Nanobody mutations at the surface of a sortilin domain protein

How does a binder cover exposed hydrophobic side chains while accommodating the charged loops beside them? That is the problem posed by this site on a sortilin N-terminal domain-containing protein from candidate-phylum bacteria. Every structure here is a computed model of target and binder together, and every outcome is a prediction drawn from such models, not a measurement.

Target sequence: MGGLPTKRTVNGFAVSPADPRTMYVAMRDGLFKSTDAGESWKPAGKGLRNLAAVAVNPRRPSEVYVATADGVIFRSTDGGTTWERQK

Starting nanobody: EVQLVESGGRLVRTGGSLRLSCAASGFTTNTIGYGWFRQAPGKEREVVAAIFIGGGSTWHADSVKGRFTISRDNAKNTVYLQMNSLKPEDTAVYYCAALRFDDDDSTGFIYWGQGTQVTVSS

The two are predicted to dock like this:
Amino acid sequence: MGGLPTKRTVNGFAVSPADPRTMYVAMRDGLFKSTDAGESWKPAGKGLRNLAAVAVNPRRPSEVYVATADGVIFRSTDGGTTWERQK
Amino acid sequence: EVQLVESGGRLVRTGGSLRLSCAASGFTTNTIGYGWFRQAPGKEREVVAAIFIGGGSTWHADSVKGRFTISRDNAKNTVYLQMNSLKPEDTAVYYCAALRFDDDDSTGFIYWGQGTQVTVSS
Repeated sequence: MGGLPTKRTVNGFAVSPADPRTMYVAMRDGLFKSTDAGESWKPAGKGLRNLAAVAVNPRRPSEVYVATADGVIFRSTDGGTTWERQK
Repeated sequence: EVQLVESGGRLVRTGGSLRLSCAASGFTTNTIGYGWFRQAPGKEREVVAAIFIGGGSTWHADSVKGRFTISRDNAKNTVYLQMNSLKPEDTAVYYCAALRFDDDDSTGFIYWGQGTQVTVSS
């Protein structure tokens, strides 16, 4: 983008510690999830944009956090299906 | 079509070092990142490191942090895995992989090399 070769910038990547086939990539355009060790990827979380980070809680693998570049945190407790803004 | 060719796998002793290379060629314009995966006998393939184009960010699995480093030479379109302090549990076939998303596609796909064998002896 910005005149460089890639069309999307990946700002975050996480792998579930409990299931290494489950992976997340965080981009400016949103969050994407794989459940097949990266073979295919689908959107995970409508309305999430400008993401700078993603992390999975190692003790509760369905609990996922994303952060926007301006510091807003979102949390999912269902593996990235639904999201709630955090304080 | 993207083509990935790994090289550099061999037998090394515990505590040794090894550098794997992955030459990427073909149509690489929609590639957003590269990774190294490994598959030990009887185990599922697992990601050990990833590097992403554009931001240059990297990721390493906890089992290899501090020992393995992924890097990329943009001019040569080549991805490397530097492996230090090797342990017998690092024995596996190592695969280079490319993650691609098309411009308006909401899905991505991974493309694999053929793999290179790393064997770490006691």

Residues are numbered sequentially along each chain, not by an antibody scheme. All mutations are in the binder, and each mutant is compared with the reference, the best design so far.

Q: What do S106→I and I110→F, both in CDR3, do to the starting design?

A: They are predicted to stabilize the complex, and this mutant becomes the reference. Serine only grazed the surface, whereas I106 rests on target V25, M27, F32 and W41. F110 gives up isoleucine's packing on target G38 and E39 and its backbone hydrogen bond to E39. Binder R45 gains a salt bridge to that glutamate, while binder F101 and W112 lose contacts. Covering the hydrophobic patch may outweigh the losses, but neither mutation is tested alone.

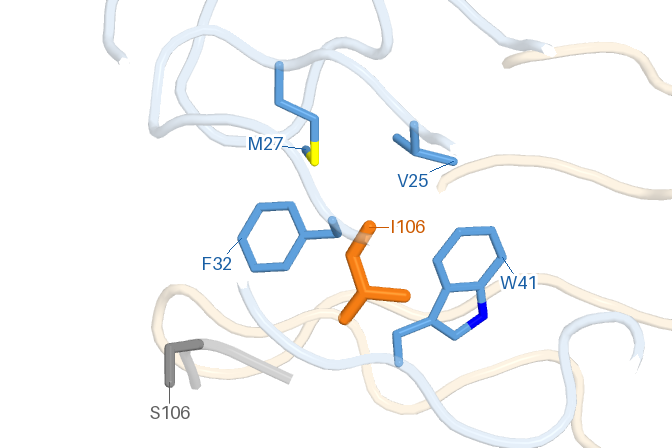
S106→I near target V25, M27, F32 and W41, with the old binder laid onto the new pose (old side chain gray, new orange, target residues blue). Only one of the repeated predictions is pictured each time, with dashes for its possible hydrogen bonds; some don't hold up in repeat predictions, and the text doesn't count them.

Q: What follows from F52→L in CDR2 with G108→R in CDR3?

A: The modelled interaction gets much weaker. Binder F52 lay against target V10 and F13, and G108 skimmed target G38, E39 and W41. The mutant cannot be placed reliably, so the lost ring and the bulky new charge are only possible causes.

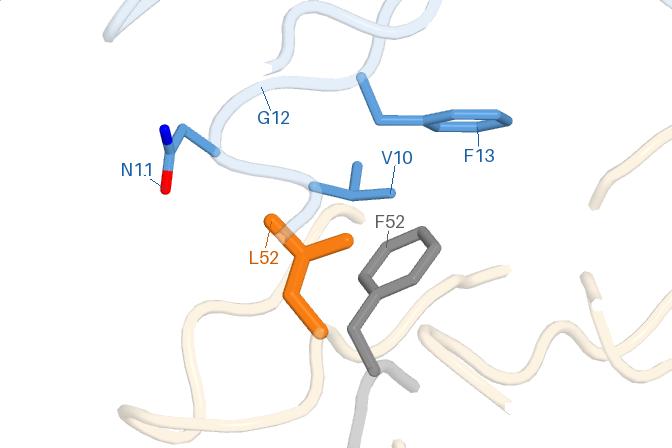
F52→L beside target V10 and F13.

Q: How does G108→L fare on its own?

A: It is predicted to stabilize the complex greatly and is carried forward. Where glycine had no side chain to offer, leucine packs against target V25, F32 and W41, probably shielding them from water. The pose also shifts: binder T107 hydrogen-bonds to the backbone of target W41, and binder F110 settles onto target G38 and W41.

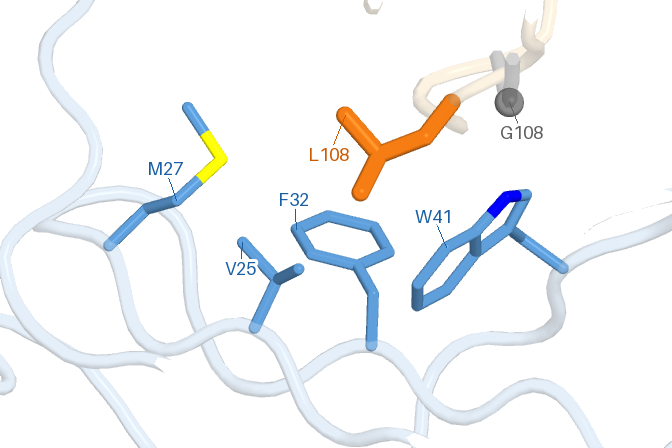
G108→L near target V25, M27, F32 and W41, with the old binder laid onto the new pose.

Q: What about F52→Y with F109→T in CDR3?

A: A large destabilization is predicted, with no dependable pose. Tyrosine adds a hydroxyl to a ring that met nonpolar target V10 and F13, and threonine replaces a ring that brushed target W41. Either could be responsible.

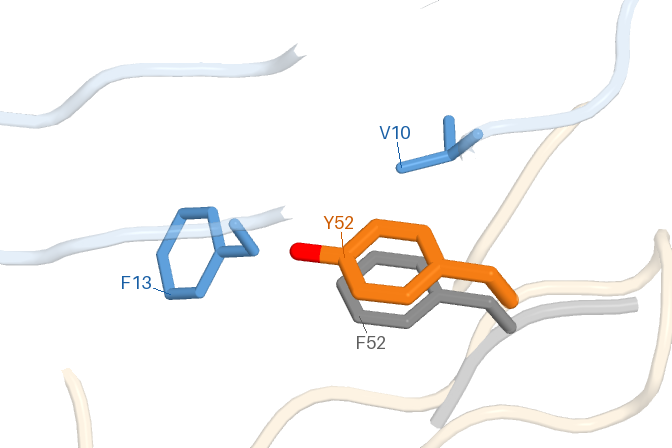
F52→Y beside target V10 and F13.

Q: What happens with T29→S in CDR1 and F110→R?

A: The modelled interaction becomes far weaker. Binder T29 hardly reached target T6, but F110 packed against target G38 and W41, and neither replacement holds a steady contact. The pose moves, and despite some new packing, binder T107 loses its hydrogen bond and L108 leaves target F32. Trading the ring for a charge seems the likelier cause.

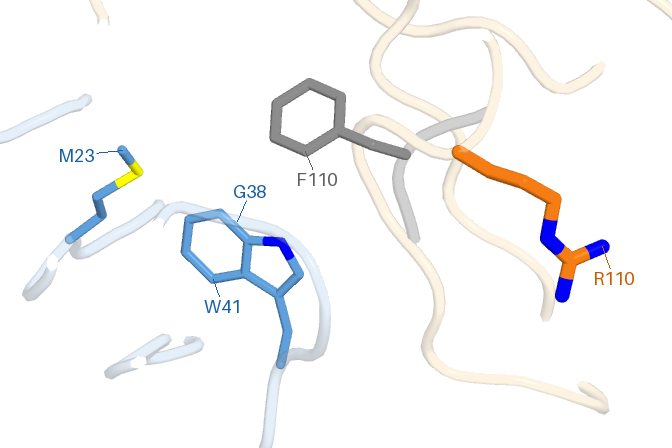
F110→R near target M23, G38 and W41.

Q: What is the effect of F101→L in CDR3?

A: It is predicted to destabilize the complex severely. Phenylalanine spanned target R8, M27, D29 and F32, while leucine reaches only R8. Binder D103 also loses its salt bridge to target R8, and binder T107 its hydrogen bond. Hydrophobicity alone appears insufficient without the ring's reach.

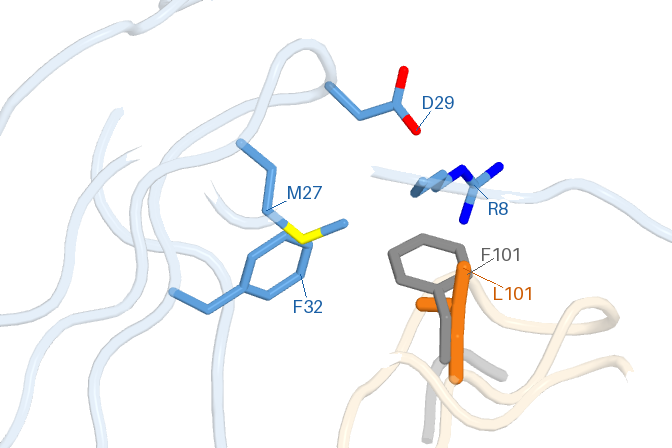
F101→L among target R8, M27, D29 and F32.

Q: How does the complex respond to F101→Y with L108→D?

A: The modelled interaction weakens sharply, and no reliable pose emerges. Aspartate puts a charge where leucine covered target V25, F32 and W41, and burying a charge is usually costly. The hydroxyl added to the ring beside target M27 and D29 may also contribute.

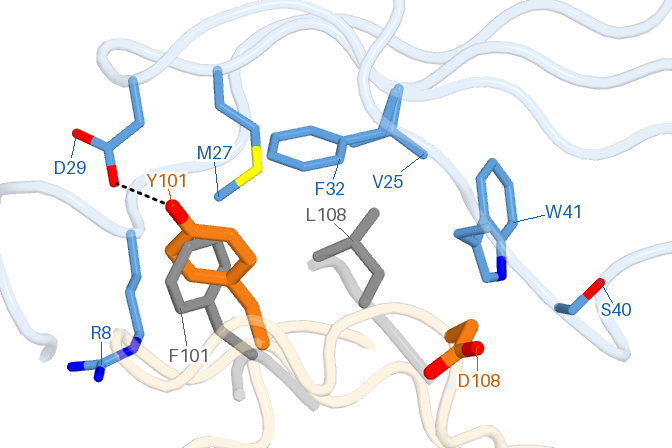
F101→Y and L108→D with target R8, V25, M27, D29, F32 and W41.

Q: And L99→Y with L108→F, both in CDR3?

A: This pair is predicted to be strongly destabilizing, and its pose is uncertain. Binder L99 lightly touched target V10 and W41, while L108 sat against target V25, F32 and W41. Two larger rings may crowd this region, though their effects cannot be separated.

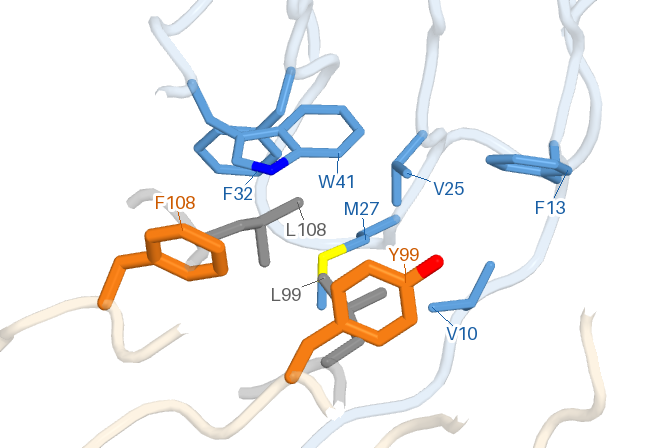
L99→Y and L108→F near target V10, V25, F32 and W41, with the mutant laid onto the earlier pose.

Q: What comes of T29→H with I53→Q in CDR2?

A: The modelled interaction gets weaker. Both positions lose a faint contact with target T6, and Q53 still grazes target T9. Such marginal contacts do not explain the decline.

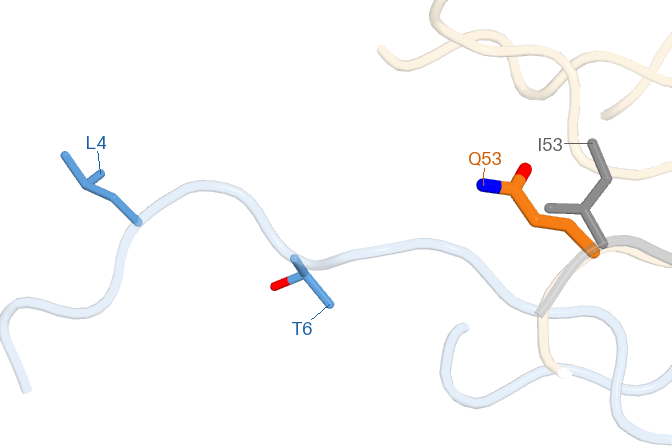
I53→Q near target L4 and T6.

Q: What do T29→A and I32→G do in CDR1?

A: They are predicted to destabilize the complex greatly, leaving no trustworthy pose. Binder T29 was peripheral, but I32 lay against target R8, V10 and M27. Glycine removes that side chain and may loosen the loop, a plausible source of the loss.

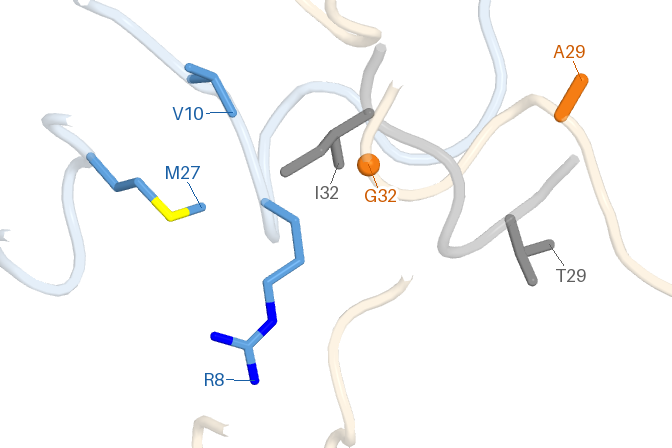
I32→G and T29→A with target R8, V10 and M27.

Q: How does I106→E compare with the reference?

A: The modelled interaction is essentially unchanged, so the reference stays. In the current pose, binder I106 only skims target F32 and P43, and glutamate only skims F32. A charge is probably tolerated because this position now lies at the edge of the interface.

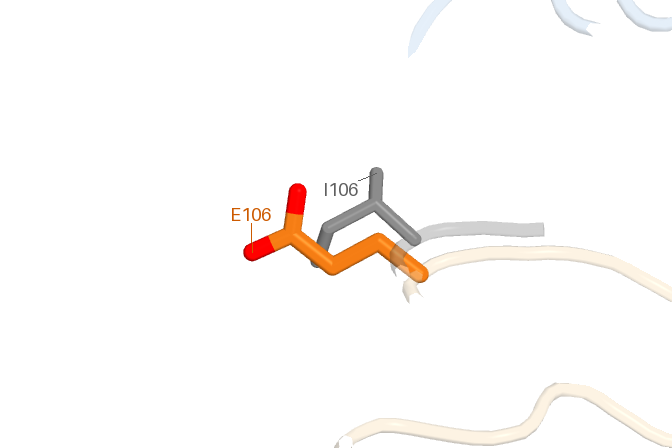
I106→E, with no target residue close enough to be drawn.

Q: What results from F52→I with L108→I?

A: A much weaker interaction is predicted. Binder I52 keeps target V10 but loses F13, which binder A50 now touches. I108 retains leucine's partners, although neighbouring T107 loses its hydrogen bond. The missing aromatic contact is a reasonable suspect, but the altered branching at 108 could matter too.

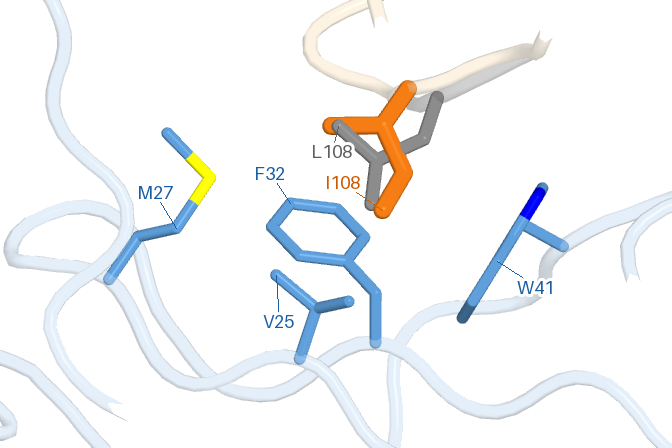
L108→I against target V25, M27, F32 and W41.

Q: What does F109→I do alone?

A: It is predicted to destabilize the complex substantially. Phenylalanine made only glancing contact with target W41, and isoleucine makes no lasting contact. That hardly explains so large an effect; the ring may instead support the shape of CDR3.

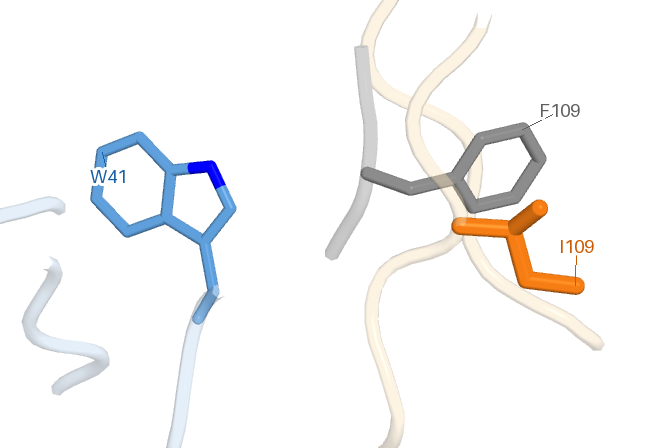
F109→I near target W41.

Q: What happens when I32→L accompanies I106→Y?

A: The modelled interaction gets stronger, and this mutant becomes the reference. Binder L32 keeps isoleucine's contacts with target R8, V10 and M27. Y106 replaces a barely engaged side chain with one that packs against target D29 and hydrogen-bonds to it. That polar contact may explain the gain, but a better fit by leucine cannot be excluded.

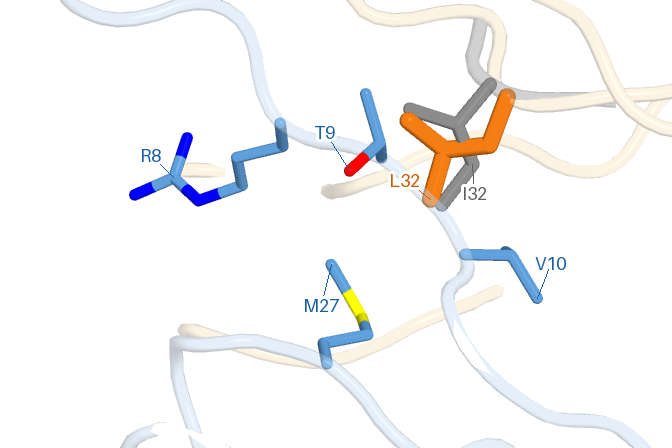
I32→L beside target R8, T9, V10 and M27.

Q: How do D103→E and L108→D fare together in CDR3?

A: They are predicted to destabilize the complex heavily, and the binder's placement is unresolved. Glutamate lengthens the side chain that paired with target R8. Aspartate again replaces the leucine covering target V25, F32 and W41, which suggests a mismatch, although it is never tested alone.

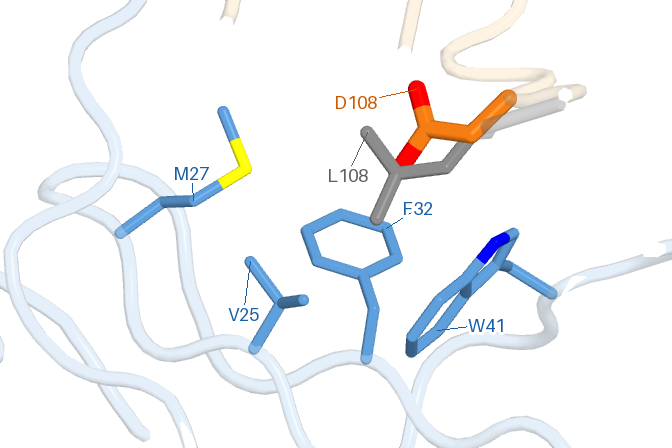
L108→D near target V25, M27, F32 and W41.

Q: What about L32→F?

A: The modelled interaction gets far weaker. The ring keeps leucine's contacts with target R8, V10 and M27 and adds P5. Elsewhere, hydrogen bonds disappear between binder R45 and target R21, and between binder Y106 and target D29. The extra bulk may nudge the binder out of position.

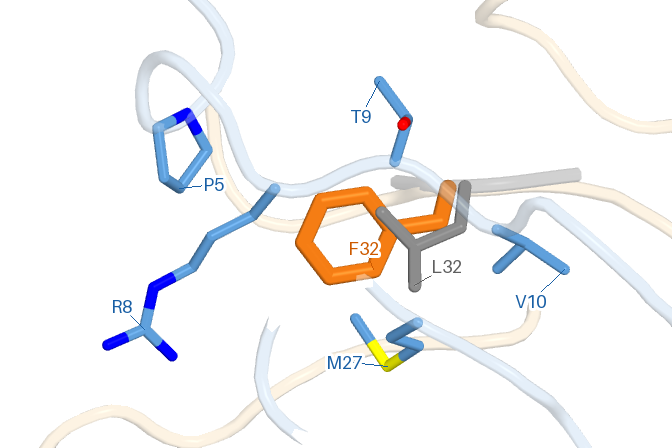
Binder L32→F among target P5, R8, V10 and M27.

Q: What is the outcome of N30→Q in CDR1 with D103→S?

A: Strong destabilization is predicted. Binder Q30 loses asparagine's faint contact with target R8, and S103 merely brushes that arginine where aspartate formed a salt bridge. The hydrogen bond from binder R45 to target R21 also goes. Losing the charge pair is the likeliest explanation, though it is not isolated.

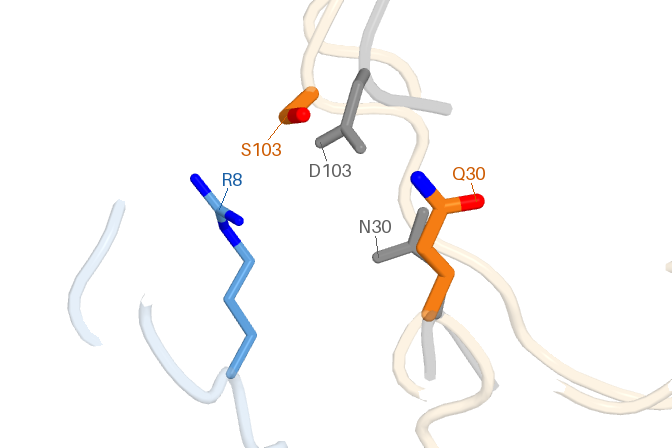
N30→Q and D103→S near target R8.

The best design overall differs from the start by I32→L, S106→Y, G108→L and I110→F. Its modelled interaction is much stronger than that of the start, and its interface is predicted with confidence.

Final nanobody: EVQLVESGGRLVRTGGSLRLSCAASGFTTNTLGYGWFRQAPGKEREVVAAIFIGGGSTWHADSVKGRFTISRDNAKNTVYLQMNSLKPEDTAVYYCAALRFDDDDYTLFFYWGQGTQVTVSS

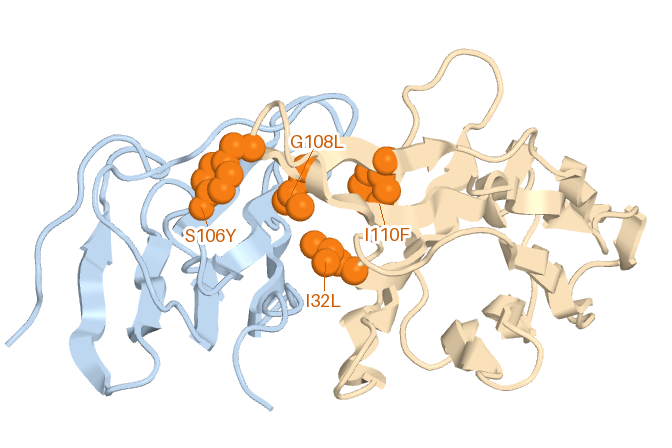
The final complex, with the target pale blue, the binder pale orange and side chains that differ from the start as orange spheres.

The predictions favor a binder with closely fitted hydrophobic side chains. Leucine at 108, covering target V25, F32 and W41, gives the clearest single gain. Phenylalanine suits position 101 over target R8, M27 and F32. On the evidence of paired mutations, it also suits 52 against target V10 and F13, and 110 against target G38 and W41. Binder position 32 favors leucine or isoleucine, and F109 is worth keeping despite its sparse contact. Binder F37, V47 and W59 cover target M23, V15 and F13, but are not varied.

Around this core, the models favor polar partners: binder D103 for target R8, Y106 for target D29, T107 for the backbone of target W41, and framework E44 and R45 for target R21 and E39. They argue against putting charges at 108 or 110, replacing the phenylalanines at 52, 101 or 109, and using glycine or a bulky ring at binder position 32.